# Reading a nanobody interface on an SNF2 family helicase

The surface covered by this nanobody is a largely hydrophobic stretch of helix, together with a neighbouring loop and the edge of a strand. It belongs to a Superfamily II DNA/RNA helicase of the SNF2 family from Pseudomonadales, and the sequence shown may be a single domain of that protein.

Target sequence: MTVSAAESSSRNLLLRMKEGGFDFARIHAIDFYVVFPAQAPAQRAAQLFRGESLNTQVYLRANGSWYLQVSKVMHASHAEIDDFEHSLEALVLPFGGIADGWGVTQEPGTSCAESPGRF

Starting nanobody (VHH): QVQLVESGGGSVQAGGSLRLSCAASGYTFNIAAMGWFRQAPGKEREGVAALLTSDGTAYYADSVKGRFTVSLDNAKNTVYLQMNSLKPEDTALYYCAAVEVKYEGGGIDIKKLYWGQGTQVTVSA

Here is the predicted structure of the unmutated complex.
Amino acid sequence: MTVSAAESSSRNLLLRMKEGGFDFARIHAIDFYVVFPAQAPAQRAAQLFRGESLNTQVYLRANGSWYLQVSKVMHASHAEIDDFEHSLEALVLPFGGIADGWGVTQEPGTSCAESPGRF
Amino acid sequence: QVQLVESGGGSVQAGGSLRLSCAASGYTFNIAAMGWFRQAPGKEREGVAALLTSDGTAYYADSVKGRFTVSLDNAKNTVYLQMNSLKPEDTALYYCAAVEVKYEGGGIDIKKLYWGQGTQVTVSA
């Protein structure tokens, strides 16, 4: 089970990304995850994020939990990720959402490392 | 440019009450959410309570439900946290936070998170 522990968990993931050759100088699509007790609150929270710079997806994970994924193109810096994750948490908490980490999807042909784990 | 100033922290005995205030100033037009986070020594910062400024919809962390109430005075741009039945585990540095957004396409984009400096709450057994 992944619990949102942004600073320590994010530092560990960023270290693994560095060891795998991730290009921190460029912007990347970073996925932020929020877990909800049910589908309906996840969908209501997703309605907040219809702006052009954010992409959202509501889905059921294999573990039976409903997730909102919010994707933003940004630098993978500790400070920017921390700010965005806390902002997201404040906006989704009124819907019962709990921030559940972040990740970067490795593109085909990319030489950067991707976390195989879940948050 | 938003500045957040917290007040109301202090020391109380278990079972006591405190009311935290957070006054927002500057360009507050696009603040979509305000809330309270806390960080105890050796722990990660965690969300305590938050509300949407549009309609006042509020939520609370399970650990504080029924004991804490968050509210907003829009005329004063001030968010409050009423903390009742305080427990030693509520001891932490409490931060006010405000989320600035850009409105577009019938929704929002997150622009910036503002933090206050924090106010200490200490609850003695």

Residues are numbered sequentially along each chain, not by an antibody numbering scheme. In the starting model, the binder's CDR1, CDR2 and several framework residues lie along the target's helix, from His86 to Phe95. CDR3 reaches both that helix and the target segment from Leu48 to Leu54.

All structures and outcomes here come from computational prediction, and none from an assay. Each variant is built on, and compared with, the best design so far, called the reference.

## 1. Asp109Leu

In CDR3, the binder's Asp109 hydrogen-bonds to target Ser53 and rests against Leu54. With leucine in its place, predicted binding is weaker, and the starting design remains the reference.

The variant cannot be placed reliably on the target, so its contacts are unknown. Leucine is similar in size to aspartate but has no side-chain hydrogen-bond acceptor, which suggests that polarity is useful at this spot.

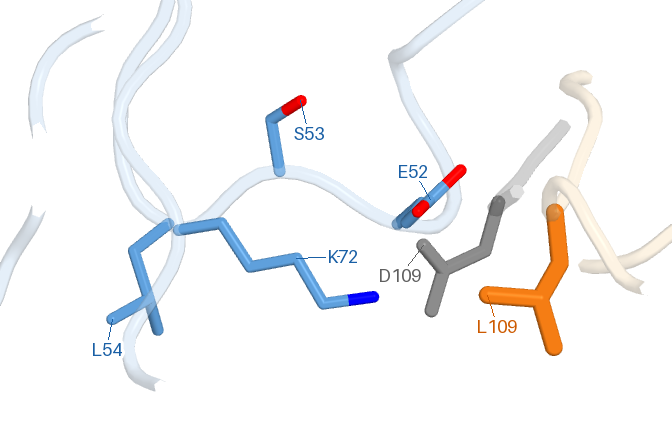
Binder Asp109Leu near target Glu52, Ser53, Leu54 and Lys72, with the old side chain in gray, the new one in orange and target residues in blue. In every panel, a dashed line is a polar contact in that particular model; only those that persist from model to model count as bonds in the text.

## 2. Leu51Ile

The binder's Leu51, in CDR2, only grazes target Pro94. Its replacement with isoleucine is predicted to be neutral and is not kept.

Ile51 has no consistent contact with the target, and the adjacent binder residue Leu52 loses its contact with target Phe95. Exchanging two hydrophobic isomers probably matters little at a position so marginal to the interface.

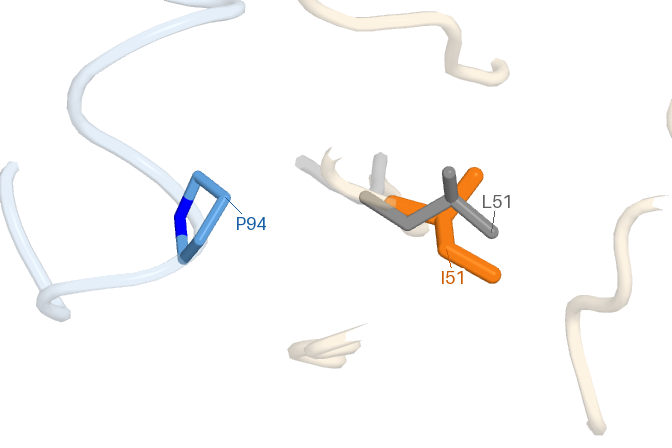
Binder Leu51Ile beside target Pro94.

## 3. Glu104Tyr and Ile110Phe

Two CDR3 residues change together. The binder's Glu104 touches target Gly51 and hydrogen-bonds to the backbone of Glu52, whose negative charge lies near its own. Binder Ile110 sits against target Phe49, Phe84, Ser87 and Leu91. The pair comes out behind in the prediction, and the reference stands.

No dependable binding pose emerges. A phenyl ring may be too bulky for the space that isoleucine fills, but the tyrosine could equally be responsible.

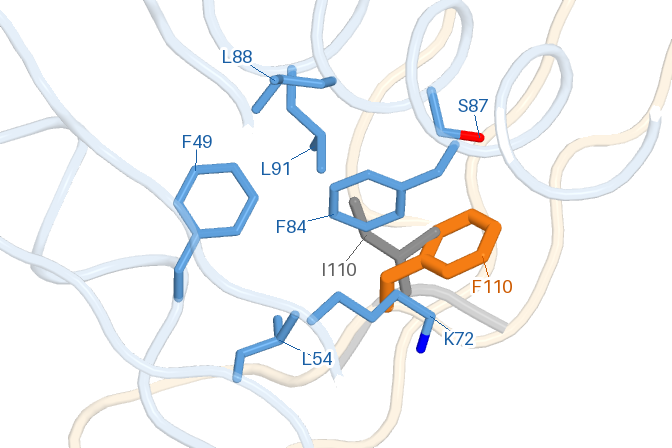
Binder Ile110Phe among target Phe49, Leu54, Lys72, Phe84, Ser87, Leu88 and Leu91.

## 4. Ala33Val and Val99Thr

The binder's Ala33 in CDR1 and Val99 in CDR3 both touch target Leu91, and Val99 also meets Ser87. Replacing both leaves predicted binding about the same, so the pair is set aside.

Val33 reaches target Pro94 as well as Leu91, while Thr99 retains only Leu91. In the binder's framework, Phe37 gains target Leu93 and Trp115 loses His86. Extra packing at one position may offset a polar hydroxyl at the other, though both replacements could simply be neutral.

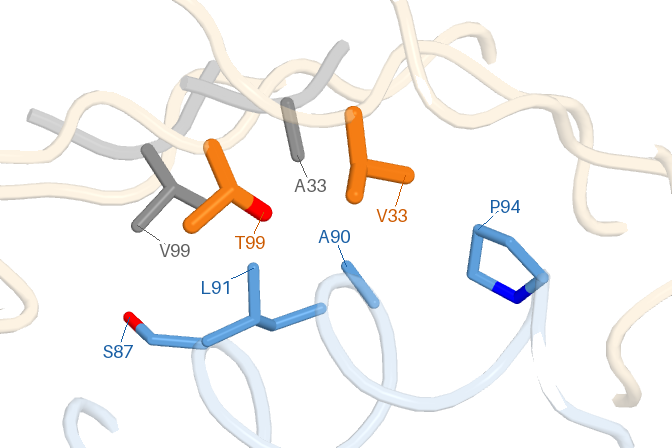
Binder Ala33Val and Val99Thr with target Ser87, Ala90, Leu91 and Pro94.

## 5. Asn30Ser

Asn30, in the binder's CDR1, makes no regular contact with the target. Serine here is predicted to be beneficial, and this variant becomes the reference.

Ser30 does not engage the target either, but contacts shift elsewhere. Target Arg44 gains a salt bridge from binder Asp55 and a hydrogen bond from Thr57. Binder Phe37 trades target Glu89 for Leu93, binder Asp109 loses its hydrogen bond to target Ser53, and binder Ile110 leaves target Ser87. The benefit is presumably indirect, perhaps through loop shape.

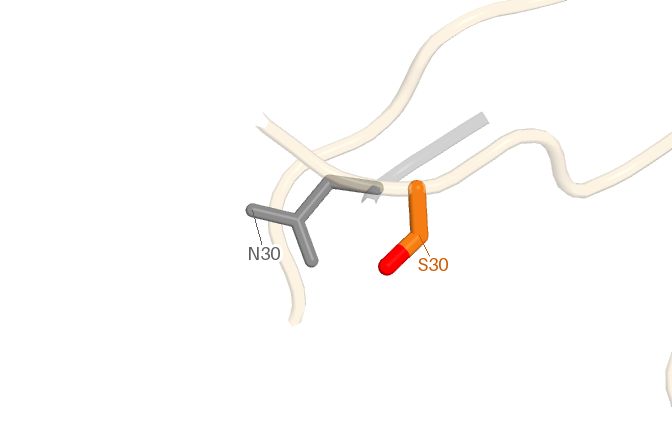
Binder Asn30Ser, with no target residue close enough to be drawn.

## 6. Ile110Thr

The binder's Ile110 now nestles among target Phe49, Phe84, Leu88 and Leu91. Threonine makes predicted binding much weaker, and isoleucine stays.

The prediction no longer settles on a trustworthy complex. Threonine keeps the branch at the beta carbon, but it is smaller and brings a hydroxyl into a hydrophobic pocket. It probably underfills the space and leaves that polar group without a good partner.

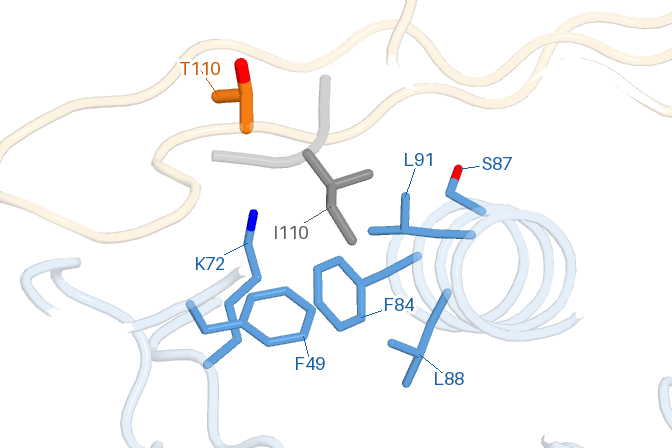
Binder Ile110Thr, laid onto the reference's pose, with target Phe49, Lys72, Phe84, Ser87, Leu88 and Leu91.

## 7. Glu104Val

In the current reference, the only interaction of binder Glu104 is the proximity of its negative charge to target Glu52. The valine variant comes out ahead in the prediction and takes over as the reference.

Val104 forms no lasting target contact, while binder Phe37 gains target Ala90. Relief of charge repulsion is the likely explanation. Tyrosine also removed this charge in variant 3, but any benefit there could have been masked by Ile110Phe.

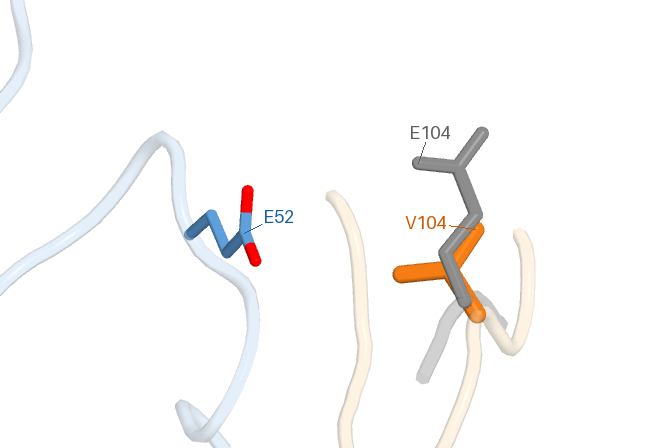
Binder Glu104Val near target Glu52.

## 8. Ala33Val

Binder Ala33, which touches target Leu91, is now replaced on its own. Predicted binding is stronger, and Val33 joins the reference.

Valine again spans target Leu91 and Pro94, and binder Leu113 picks up target Ala90. Two added methyl groups appear to fill spare room against the hydrophobic helix. This hints that Val99Thr cancelled a gain in variant 4, although the reference has also changed since then.

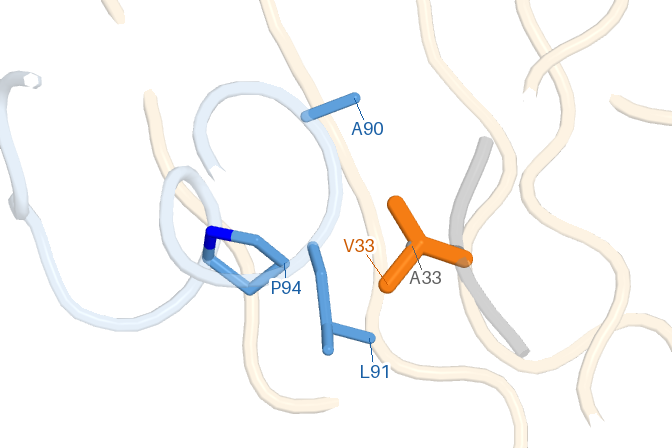
Binder Ala33Val with target Ala90, Leu91 and Pro94.

## 9. Ile108Phe

The binder's Ile108 in CDR3 forms a backbone-to-backbone hydrogen bond with target Leu48 and lies against Leu48, Phe49 and Leu91. Phenylalanine is predicted to be strongly deleterious and is not carried forward.

Phe108 keeps all of those contacts, and binder Asp109 even gains target Gly51. Farther away, three binder residues lose target partners: Ala50 leaves Pro94, Leu113 leaves Ala90, and Thr57 gives up its hydrogen bond to Arg44. The larger ring may nudge the whole binder out of position, an effect its own contacts would not reveal.

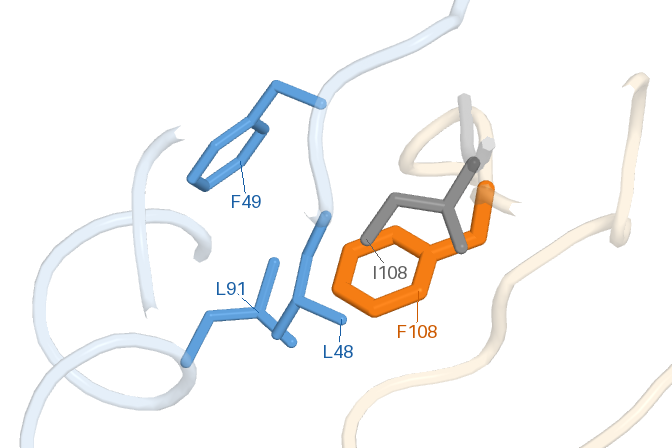
Binder Ile108Phe against target Leu48, Phe49 and Leu91.

## 10. Tyr59Ile

Tyr59, in the binder's CDR2, covers target Leu93 and Pro94 near the end of the helix. With isoleucine, the design falls far behind in the prediction, leaving the reference unchanged.

The modelled pose is too uncertain to interpret. Hydrophobicity alone seems insufficient here. Isoleucine branches close to the backbone and lacks both a flat face and a polar tip, and any of these differences could matter.

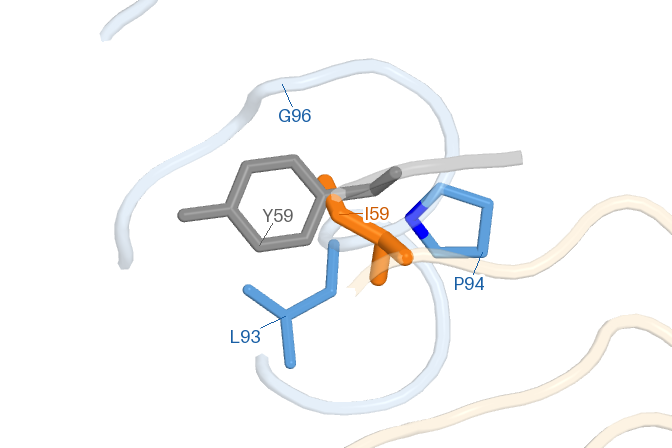
Binder Tyr59Ile with target Leu93, Pro94 and Gly96.

## 11. Val99Phe

The binder's Val99 now lies against target Ala90 and Leu91. Predicted binding is far weaker with phenylalanine, so valine is retained.

This variant also lacks a reliable placement on the target. Valine already reaches the helix, and there is probably no room for a ring between the two proteins. The threonine tolerated in variant 4 is close to valine in size, which fits that reading.

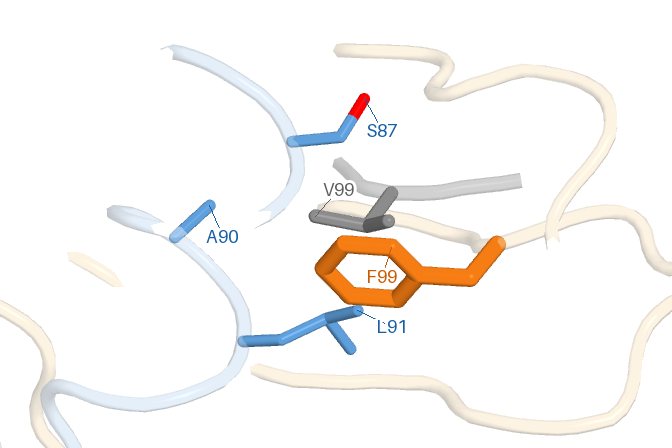
Binder Val99Phe with target Ser87, Ala90 and Leu91.

## 12. Thr53Arg

Binder Thr53 sits in CDR2 without a persistent target partner. Arginine comes out ahead in the prediction, giving a new reference.

Arg53 finds no steady partner either. Binder Leu113 actually loses a backbone hydrogen bond to target Ser87 and its contact with Ala90. The contacts do not explain this improvement.

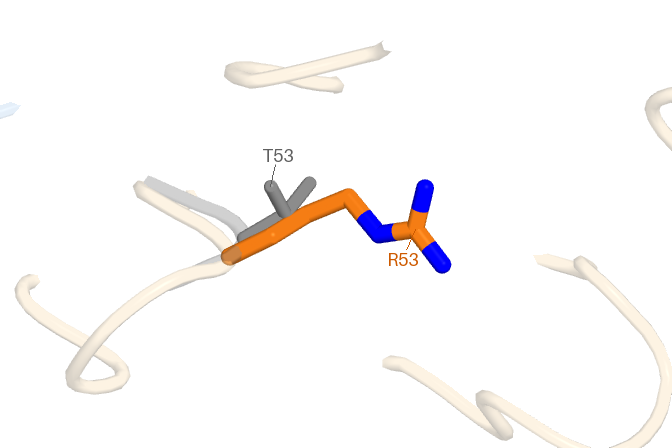
Binder Thr53Arg, with no target residue near enough to appear.

## 13. Gly107Leu

In CDR3, the binder's Gly107 makes a backbone-to-backbone hydrogen bond with target Arg50. Introducing leucine is predicted to be highly deleterious, and the reference keeps its glycine.

Leu107 leans against target Arg50, but the hydrogen bond is gone. Binder Phe37 regains target Glu89. Glycine permits close approach and backbone angles that other residues resist, so a side chain here probably disrupts the pairing of the two backbones.

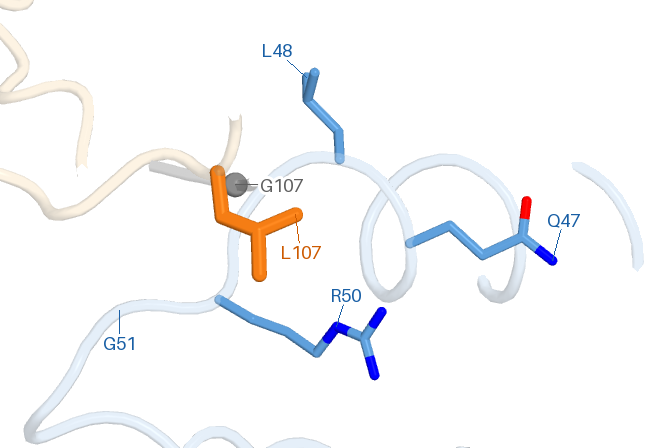
Binder Gly107Leu with target Gln47, Leu48, Arg50 and Gly51.

## 14. Ala50Gly and Tyr59Asn

The binder's Ala50 and Tyr59, both in CDR2, touch target Leu93 and Pro94, and Tyr59 also reaches Gly96. Making both smaller gives stronger predicted binding, and both replacements enter the reference.

Gly50 only brushes target Leu93 and Pro94, while Asn59 lies along target Pro94, Phe95 and Gly96. Binder Phe37 adds target Glu89. Reduced bulk may let CDR2 settle around the end of the helix, but neither replacement can be credited alone. Unlike the isoleucine of variant 10, asparagine shares with tyrosine a planar group, polarity and an unbranched beta carbon.

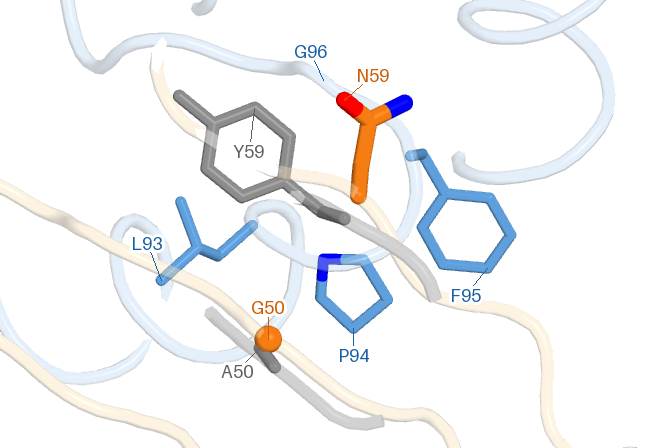
Binder Tyr59Asn and Ala50Gly with target Leu93, Pro94, Phe95 and Gly96.

## 15. Leu113Thr

Late in CDR3, the binder's Leu113 rests on target His86 and Ser87. Threonine makes no clear difference to predicted binding, and the reference is unchanged.

Thr113 loses target His86 but still touches Ser87 and now hydrogen-bonds to it. At this more polar part of the helix, the new bond plausibly compensates for the lost packing.

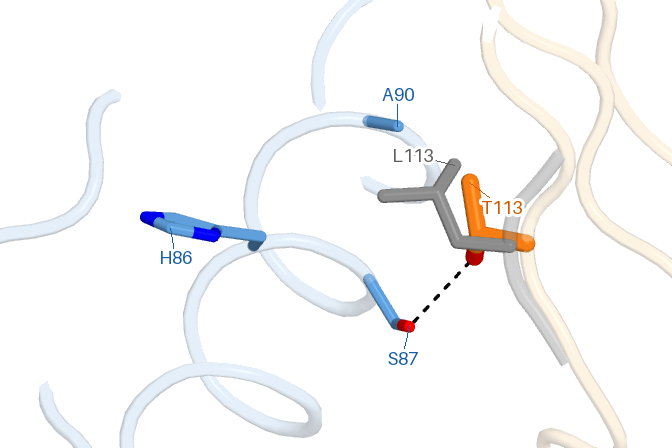
Binder Leu113Thr with target His86, Ser87 and Ala90.

## What this target wants from a binder

The best design overall is variant 14, which carries Asn30Ser, Ala33Val, Ala50Gly, Thr53Arg, Tyr59Asn and Glu104Val. Its modelled interface is confident, and its predicted binding is much stronger than that of the starting design.

Final nanobody: QVQLVESGGGSVQAGGSLRLSCAASGYTFSIAVMGWFRQAPGKEREGVAGLLRSDGTANYADSVKGRFTVSLDNAKNTVYLQMNSLKPEDTALYYCAAVEVKYVGGGIDIKKLYWGQGTQVTVSA

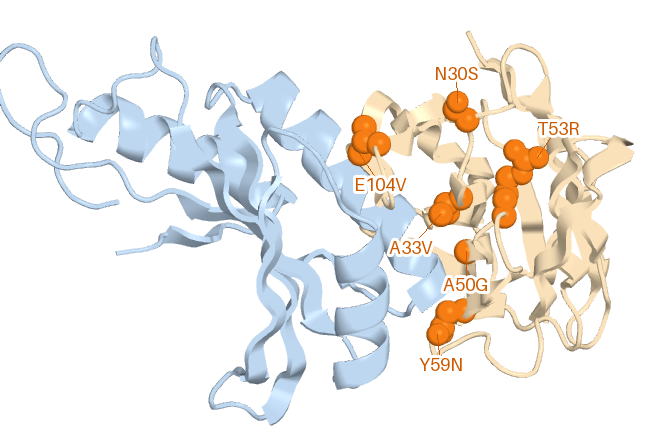
The final complex, with the target in pale blue, the binder in pale orange and side chains that differ from the start as orange spheres.

The predictions favor closely fitted aliphatic side chains around target Leu91, supplied by binder Val33, Val99, Ile108 and Ile110. Binder Ile110 also fills the pocket lined by target Phe49, Phe84 and Leu88, while binder Ile108 pairs its backbone with target Leu48. Modest growth from alanine to valine suits binder position 33, and glycine is preferred to leucine at 107.

Along the helix, binder Phe37 covers target Glu89, Ala90 and Leu93, and binder position 113 accepts leucine or threonine beside target Ser87. Binder Leu52, Thr57 and Asn59 gather around target Pro94, where the predictions favor Asn59 together with Gly50. They also favor binder Ser30 and Arg53, for reasons that direct contacts do not reveal.

The predictions argue against phenylalanine at binder positions 99 and 108, threonine at 110, isoleucine at 59, leucine at 109, and a negative charge at 104 beside target Glu52. Overall, they favor a snug hydrophobic centre without excess bulk, with polar groups kept toward its edges.